How does a small helical protein hold on to a surface where exposed aromatic and aliphatic side chains sit among arginines and a lysine? Greasy groups favor cover, while charged groups and bare backbone need polar partners or water. That was the problem posed by this site on a SLOG family protein from Labrys. All the structures and binding effects here were computed, not measured, and may be mistaken.

The target sequence was: MTIDMHNRHLSLLQPSGEKIPRLPPGKPRTVLVCGDDETIDEQRVFAILDRLLADEGEFRIVHAGKRGADLLATKWAVAHRVRSIVERASWLRYGTSAGPLRNEHMLNFYEPFVVIAFPGGKDCADLVARARRSGVRIVEAVAF

The starting design, a 64-residue minibinder, was: SEEEEEEGGENNPFSDEDLQKLIDLLDEDSKEGYKKAISFLKKNGYTKKDVQWLQKYYEKLQAQ

Co-folded model of the target and the binder:
């Protein structure tokens, strides 16, 4: 089917998708990024995102805003006029469950077509495990 | 400061220094940062009501 494959242009004027339960027609598809290893090489993050953009066309990025690949993905997104959305967990409301709840929300609300998993800790591993259970495509960016 | 109280609700129970420390810890967005924030709150004698104030304040910051 080719219908959803025509979501082809970055829409800088489109509202954020965080309040929309499903992605409306005409919105760019969502890429979820995770990674909190601050030693990650910036150019490797950018190269992976460059390749994804070339292969898949326009998309928006969602991530948890952790230092490491997450923030580098936002830096890349600004340089390429790609929308990025940061979803932080509500720790004071949910305590130690906040990270997993935020991860589940990102998957359910943004309905990403791929998760790009850069090196990271347990919170990133939790997101990847949830994405696998939901059948979301995962790219593990462990090759340096 | 007559009609422009941005804090809402109850009075802010935190010093500027403590509030900034707590915000920095919560901005780590991690279980470890959260646990450090809770430890800091307990060590410095803040009450559950103070924590509720902080929760509302922090949520306002994140909503912007």
């Amino acid at each position: 089917m080719t219908i959803d494959m025509h979501n082809r242009h970055l829409s800088l004027l489109q509202p954020s998708g965080e309040k929309i339960p499903r992605l409306p027609p005409g919105k760019p598809r969502t890429v979820l990024v995770c990674g909190d290893d601050e030693t990650i090489d910036e150019q490797r993050v950018f190269a992976i995102l460059d390749r994804l953009l070339a292969d898949e066309g326009e998309f928006r990025i969602v991530h948890a805003g952790k230092r490491g690949a997450d923030l580098l993905a936002t830096k890349w997104a600004v340089a390429h006029r790609v929308r990025s959305i940061v979803e932080r967990a509500s720790w004071l409301r949910y305590g130690t469950s906040a990270g997993p709840l935020r991860n589940e929300h990102m998957l359910n609300f943004y309905e990403p077509f791929v998760v790009i998993a850069f090196p990271g800790g347990k919170d990133c591993a939790d997101l990847v495990a949830r994405a696998r259970r939901s059948g979301v495509r995962i790219v593990e960016a462990v090759a340096f | 400061s007559e009609e422009e109280e941005e804090e809402g609700g109850e009075n802010n129970p935190f010093s500027d220094e403590d509030l900034q420390k707590l915000i920095d810890l919560l901005d780590e967005d991690s279980k470890e940062g959260y646990k450090k924030a809770i430890s800091f709150l307990k060590k410095n004698g803040y009450t559950k009501k103070d924590v509720q104030w902080l929760q509302k304040y922090y949520e306002k910051l994140q909503a912007q």

At the outset, binder Leu26, Lys31, Tyr34, Leu54 and Gln55 lay against the target's helical patch around Trp91 and Leu92, while binder Asp29 reached toward the neighboring target loops. Each round edited the best design so far, the parent, and was compared with it.

Round one changed binder Asp29 to Leu and Gln62 to His. Asp29, in the loop between the first two helices, had made salt bridges with target Lys66 and Arg102 and hydrogen bonds with Lys66, Trp91 and the Ala89 backbone. Gln62, in helix 3, had rested on target Arg88. Predicted binding was far weaker, with no reliable pose. Leucine's side chain cannot serve those polar partners, a likely cost, though the histidine may have contributed.

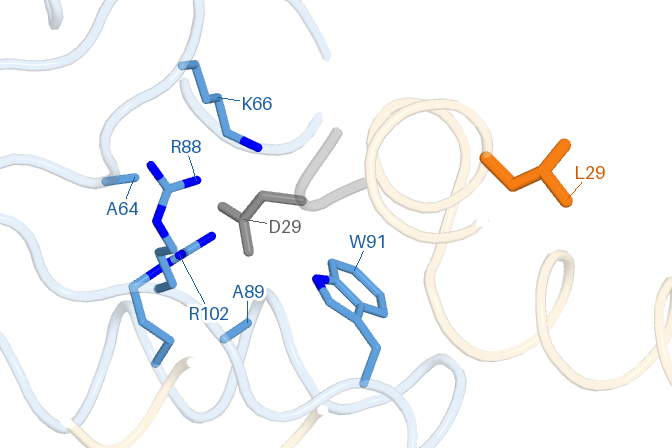
Asp29 to Leu near target Lys66, Trp91 and Arg102, with the old side chain gray, the new one orange and target residues blue. Dashes in these pictures mark polar contacts in a single prediction; a bond that most other predictions lack is treated as absent in the text.

Round two edited the same binder positions, with the same contacts at stake: Asp29 to Asn and Gln62 to Leu. The pair was computed to be favorable and became the parent. In a shifted pose, Asn29 gave up the salt bridges but hydrogen-bonded to the backbone of target Ala64 and Gly65, keeping its bonds to Lys66 and Trp91. Leu62 lay against target Arg8 and Arg88, and binder Leu26 and Tyr58 gained hydrogen bonds to Arg88. An amide both donates and accepts, and leucine can cover an arginine's hydrocarbon stem, so either edit could have helped.

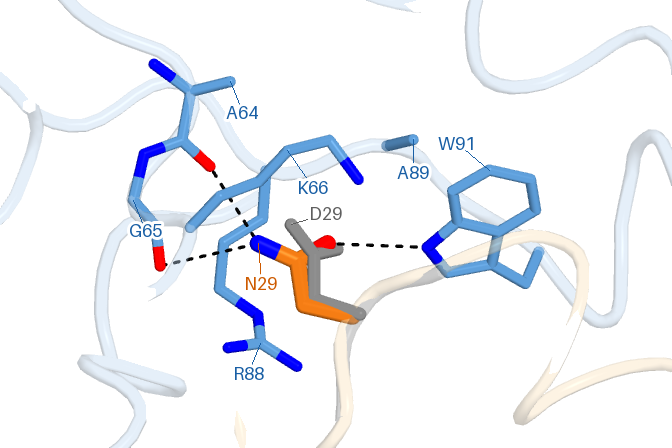
Asp29 to Asn beside target Ala64, Gly65, Lys66 and Trp91.

In round three, the edits were binder Asp27 to Arg and Ser30 to Asp. Asp27, in helix 1, had formed a salt bridge with target Arg8, while Ser30, in the loop, only grazed target Lys66 and Trp91. Predicted binding fell sharply, and no pose could be trusted. Placing a positive charge near the target's arginines probably caused repulsion.

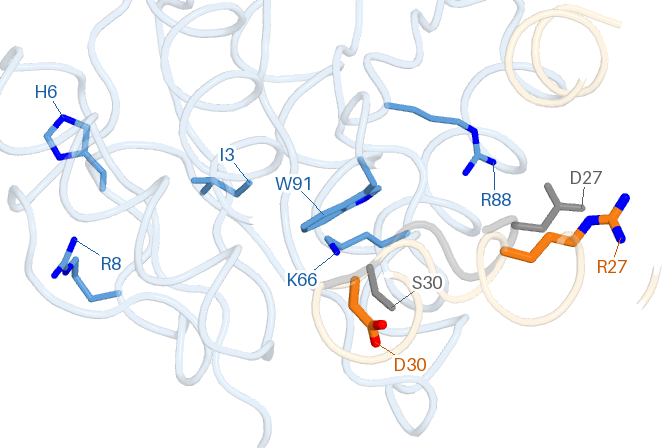
Asp27 to Arg and Ser30 to Asp, with target Arg8, Lys66, Arg88 and Trp91.

Round four took binder Asn29 to Asp, at the contact with the target's Ala64 and Gly65 backbone, and Lys31 to Pro, where helix 2 touched target Trp91 and Thr96. Predicted binding was essentially unchanged, and the parent stayed. Asp29 recovered its salt bridges but sat near the like charge of target Asp123, and Pro31 touched only Trp91. As the pose moved, binder Asp27 paired with target Arg88, while Leu26 and Tyr58 lost their bonds to it. Gains and losses apparently balanced.

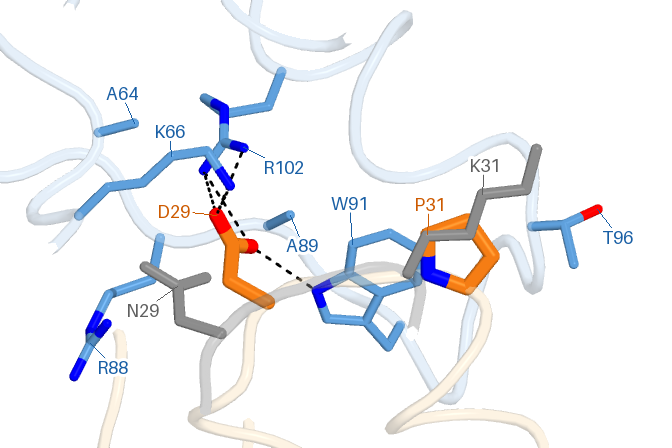
Asn29 to Asp and Lys31 to Pro, with target Lys66, Trp91, Thr96 and Arg102.

Next came binder Ser30 to Asp and Leu62 to Tyr, in round five. The serine had been at the fringe of the interface, and the leucine against target Arg8 and Arg88. The result was computed to be unfavorable. Asp30 remained marginal, and Tyr62 kept Arg88 but lost Arg8, although binder Asp27 gained a salt bridge to target Arg88. The ring may have fitted less well than leucine.

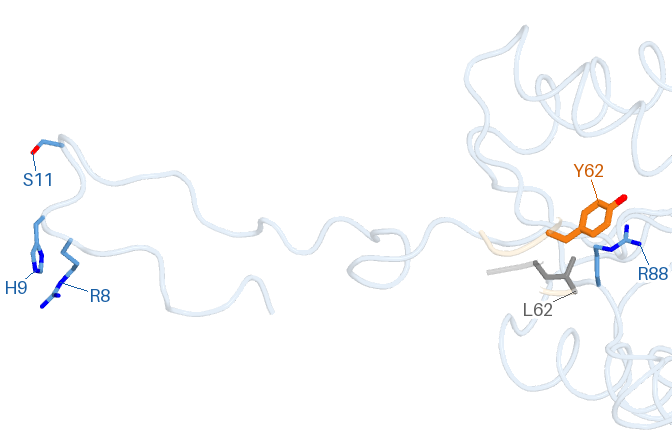
Leu62 to Tyr near target Arg8 and Arg88.

Round six combined binder Asn29 to Leu, Tyr34 to Asn, Glu59 to Tyr and Leu61 to Asn. Besides the hydrogen bonds of Asn29, this involved Tyr34's cover of target Trp91, Leu92, Gly95 and Thr96, Glu59's salt bridge to target Arg93, and Leu61's faint contact with target Arg8. Much weaker binding was predicted, without a dependable pose. Polar and nonpolar contacts had been disturbed together, so no single edit could be blamed.

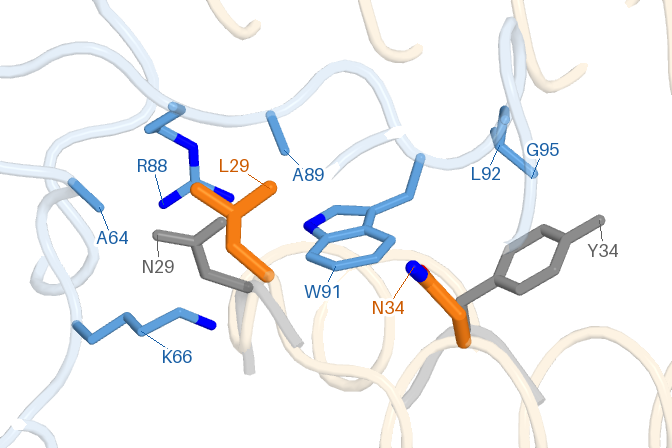
Asn29 to Leu and Tyr34 to Asn, with target Lys66, Trp91, Leu92 and Gly95.

Round seven paired binder Ser30 to Thr with Leu62 to Tyr, again replacing the marginal serine and the leucine that touched target Arg8 and Arg88. Predicted binding was weaker. Thr30 hardly engaged the target and Tyr62 again missed Arg8. The pose shifted, costing binder Leu26 and Tyr58 their bonds to target Arg88, and Asn29 its bond to target Lys66. Tyrosine, shared with round five, was the likelier cause.

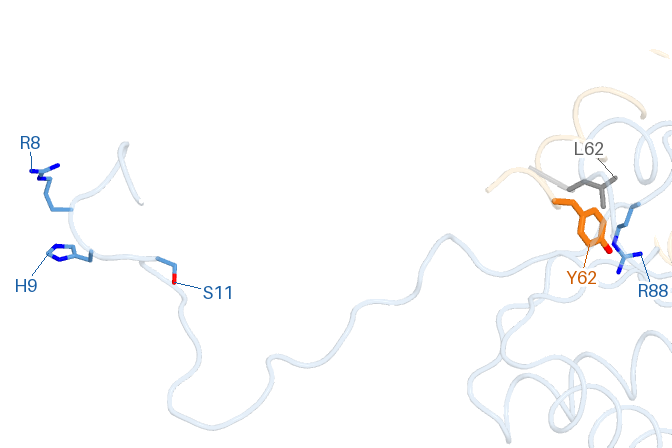
Leu62 to Tyr, with target Arg8, His9, Ser11 and Arg88.

The edits in round eight were binder Ile23 to Val and Asn29 to Glu. Ile23, in helix 1, had only brushed target Arg8, whereas Asn29 bonded to the target's loop backbone and Trp91. This was computed to be strongly unfavorable, and no credible pose emerged. Glutamate reaches farther than aspartate and lacks an amide's donor, so it may have misplaced its charge. The valine could also have loosened the binder's fold.

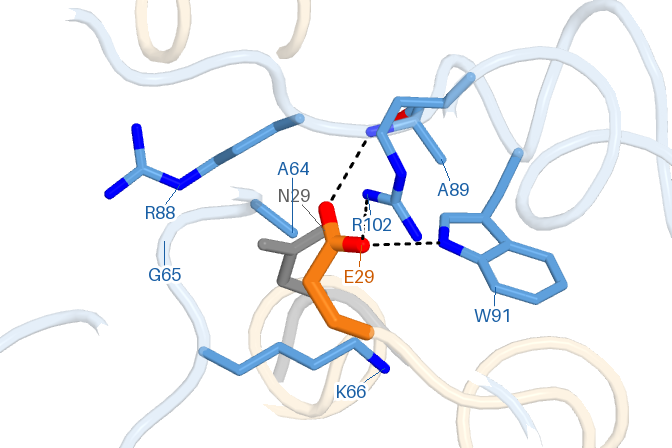
Asn29 to Glu among target Ala64, Gly65, Lys66, Trp91 and Arg102.

Round nine brought binder Ser15 to Lys, Lys31 to Glu, Lys48 to Asp and Gln52 to Lys. Only Lys31 had steadily touched the target, at Trp91 and Thr96. Predicted binding was stronger, and all four edits passed into the parent. Glu31 touched the same two residues, the other three stayed clear, and a shift in pose cost binder Asn29 its bond to target Lys66. The contacts did not explain the gain, though removing a positive charge near this basic surface may have helped.

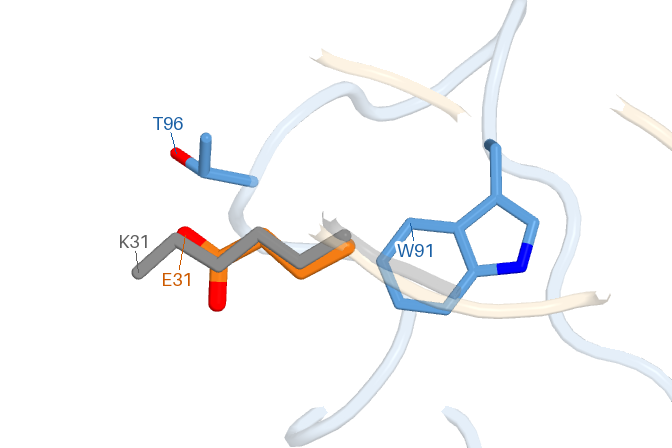
Lys31 to Glu against target Trp91 and Thr96.

In round ten, the binder took Glu31 to Phe, Tyr34 to Leu, Gln55 to Trp and Glu59 to Gln. The first two had covered the target's Trp91 patch, Gln55 had lain on target Leu92 and Arg93, and Glu59 had paired with that arginine. Predicted binding weakened greatly, leaving no convincing pose. Crowding by the new rings and loss of the salt bridge were both plausible causes.

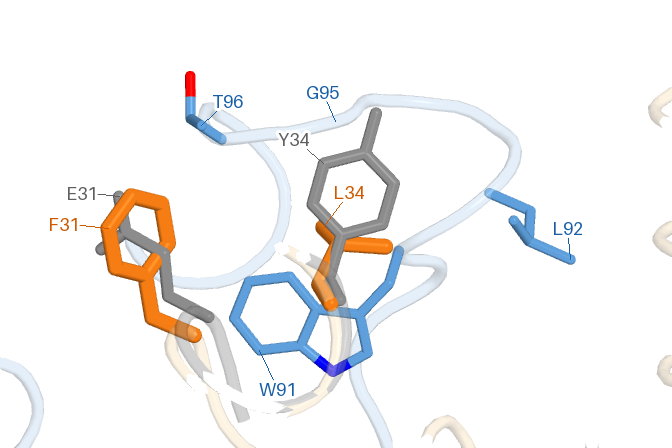
Glu31 to Phe and Tyr34 to Leu, with target Trp91, Leu92, Gly95 and Thr96.

Round eleven changed binder Asn29 to Gln and Glu31 to Asn. Asn29 had bonded to target Ala64, Gly65 and Trp91, and Glu31 had leaned on Trp91 and Thr96. The edits were computed to be favorable, and both were carried forward. Gln29 now lay against target Lys66, Arg88 and Trp91, hydrogen-bonding to Arg102 and the Ala89 backbone, while Asn31 supplied a hydrogen bond to Trp91. In the shifted pose, binder Asp27 formed a salt bridge with target Arg88 and Glu59 bonded to target Ser90, though Tyr58 lost its bond to Arg88. The two amides seemed to divide the polar work well.

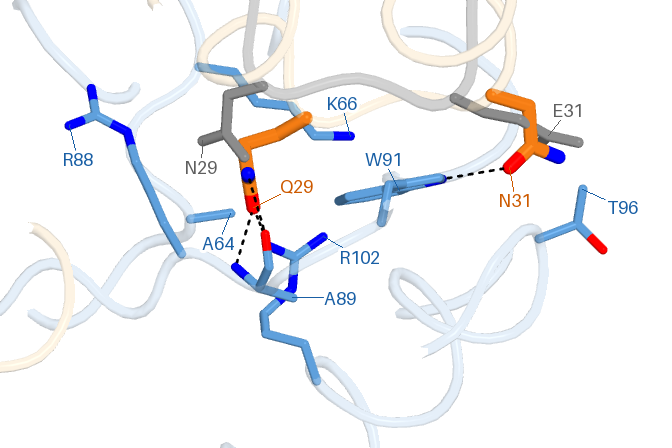
Asn29 to Gln and Glu31 to Asn, with target Ala89, Trp91, Thr96 and Arg102.

For round twelve, the edits were binder Asn31 to Glu, at the hydrogen bond to target Trp91, and Gln55 to Glu, over target Leu92 and Arg93. Weaker binding was predicted. Glu55 gained a salt bridge to Arg93, but Glu31 no longer bonded to Trp91, although binder Gln29 now did, and binder Asp27 lost target Arg88. An exposed salt bridge competes with water, and this one may not have repaid the losses.

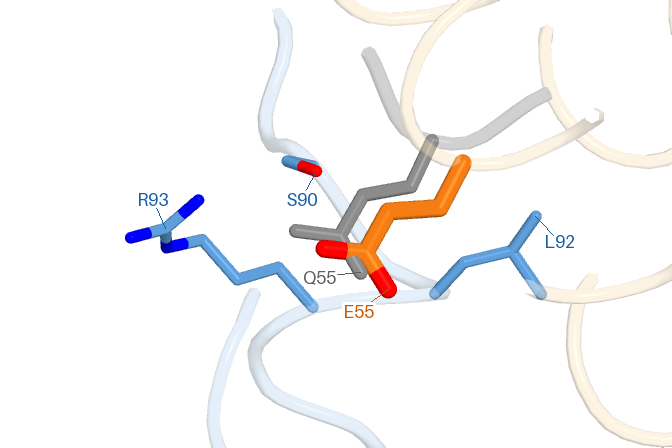
Gln55 to Glu beside target Ser90, Leu92 and Arg93.

Round thirteen introduced binder Tyr34 to Leu, Leu54 to Trp, Gln55 to Tyr and Tyr58 to Gly. The first three had surrounded target Leu92, and Tyr58 had lightly touched target Arg88 and Ala89. The set was computed to be highly unfavorable. Leu34 and Trp54 kept the old partners and Tyr55 added hydrogen bonds, but Gly58 made no lasting contact, and binder Asn31 lost target Trp91 and Thr96. Glycine may have destabilized helix 3, or the reshaped side chains may have fitted poorly.

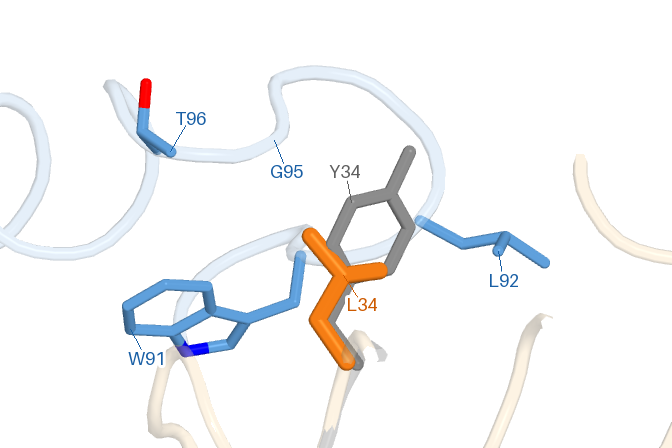
Tyr34 to Leu, with target Trp91, Leu92, Gly95 and Thr96.

Binder Gln29 to Thr and Ser30 to Pro made up round fourteen. Gln29 had linked target Ala89 and Arg102, and Ser30 had just skimmed target Trp91. Predicted binding dropped steeply, and the binder could not be placed with confidence. Threonine was probably too short for that link, and proline may have distorted the loop.

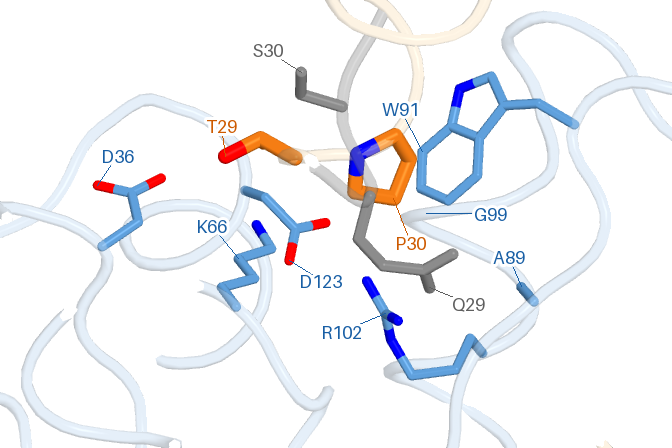
Gln29 to Thr and Ser30 to Pro, with target Lys66, Ala89, Trp91 and Arg102.

Round fifteen tried binder Asp24 to Tyr and Gln29 to Val. Asp24, in helix 1, had a backbone hydrogen bond with target Arg67, and Gln29 had its bonds to target Ala89 and Arg102. Binding was predicted to be far weaker, with the pose unresolved. Valine offers no polar tip, which likely mattered, though the tyrosine's share was unknown.

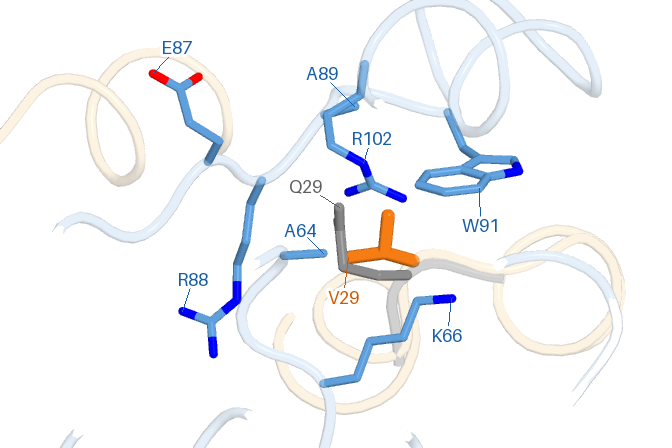
Gln29 to Val near target Lys66, Ala89, Trp91 and Arg102.

In round sixteen, the edits were binder Glu28 to Leu and Gln29 to His. Glu28, at the end of helix 1, had made a salt bridge with target Arg67, next to Gln29's contact with target Lys66. This was computed to be very unfavorable, and gave no settled pose. Leucine could not pair with arginine, and histidine's rigid ring may not have reproduced the amide's geometry.

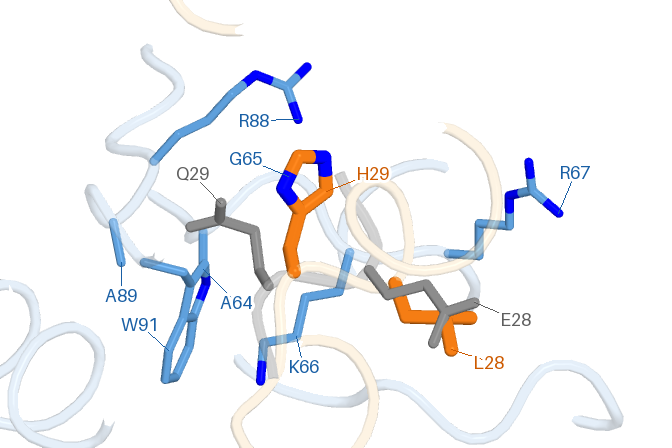
Glu28 to Leu and Gln29 to His, with target Lys66, Arg67 and Trp91.

Round seventeen made the binder edits Asp27 to Trp, Gln29 to Ile, Asn31 to Val and Leu62 to Val. The first three had polar bonds to target Arg88, Arg102 and Trp91, respectively, and Leu62 had covered target Arg88, Ala89 and Ser90. Predicted binding was much weaker, and no reliable pose was found. Stripping so many polar partners presumably left the target's groups unsatisfied.

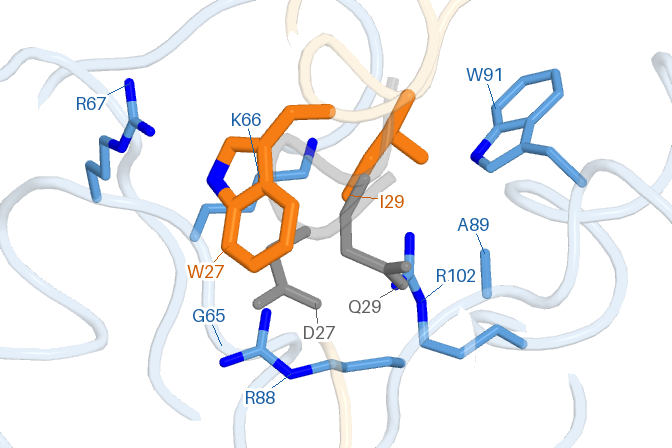
Asp27 to Trp and Gln29 to Ile, with target Arg88, Ala89, Trp91 and Arg102.

Round eighteen changed binder Glu28 to Trp and Gln29 to Tyr, at the salt bridge to target Arg67 and the bonds to target Ala89 and Arg102. A large loss of binding was predicted, with no trustworthy pose. Aromatic rings can stack on arginines, but here their bulk and the missing charge probably outweighed that possibility.

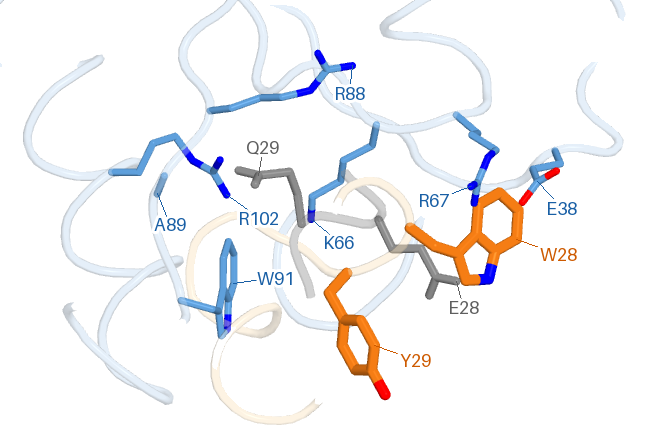
Glu28 to Trp and Gln29 to Tyr, with target Lys66, Arg67, Ala89 and Arg102.

Round nineteen took binder Ser30 to Met, at the edge of target Trp91, and Leu62 to Arg, over target Arg88, Ala89 and Ser90. The pair was computed to be strongly unfavorable. Met30 reached target Asp36 and Lys66, but Arg62 put its charge beside target Arg88. Binder Asn31 and Glu59 lost their hydrogen bonds to target Trp91 and Ser90. Repulsion was a likely cause, although methionine may also have disturbed the loop.

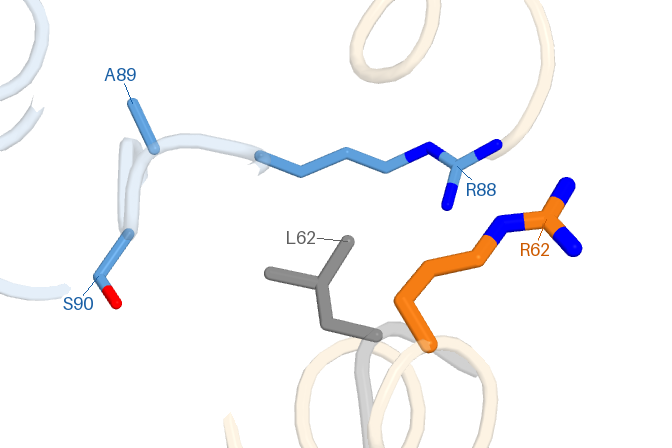
Leu62 to Arg beside target Arg88, Ala89 and Ser90.

The best design was therefore the one from round eleven, with a confidently modelled interface and far stronger predicted binding than the start. It carried Ser15 to Lys, Asp29 to Gln, Lys31 to Asn, Lys48 to Asp, Gln52 to Lys and Gln62 to Leu.

Its sequence was: SEEEEEEGGENNPFKDEDLQKLIDLLDEQSNEGYKKAISFLKKNGYTDKDVKWLQKYYEKLLAQ

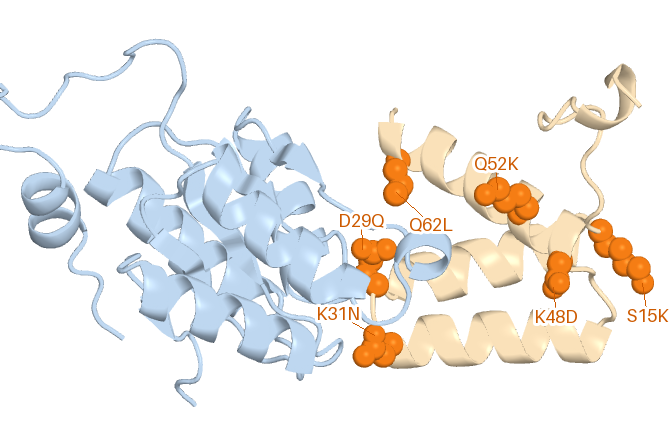
The final complex, with the target pale blue, the binder pale orange and side chains that differ from the start as orange spheres.

So what did this target want? Edits always came in groups, so each preference was an inference. The predictions favored a compact polar group at binder position 29, with Gln reaching target Ala89 and Arg102 in the best design, and Asn or Asp also accommodated. They favored Asn at binder position 31 to hydrogen-bond with target Trp91, and retention of binder Leu26, Tyr34, Leu54 and Gln55 around target Leu92. Acids at binder positions 27, 28 and 59 met target Arg88, Arg67 and Arg93, while a modest nonpolar side chain, Leu62, covered target Arg88 through Ser90.

The predictions argued against nonpolar, ring-bearing or beta-branched residues at binder position 29, and gave no support to Glu there. They also disfavored designs with Arg at binder positions 27 or 62, Tyr at 62, or a replacement for Tyr34. Overall, they favored keeping the cover over the target's greasy patch and meeting its polar rim with well-placed amides and acids.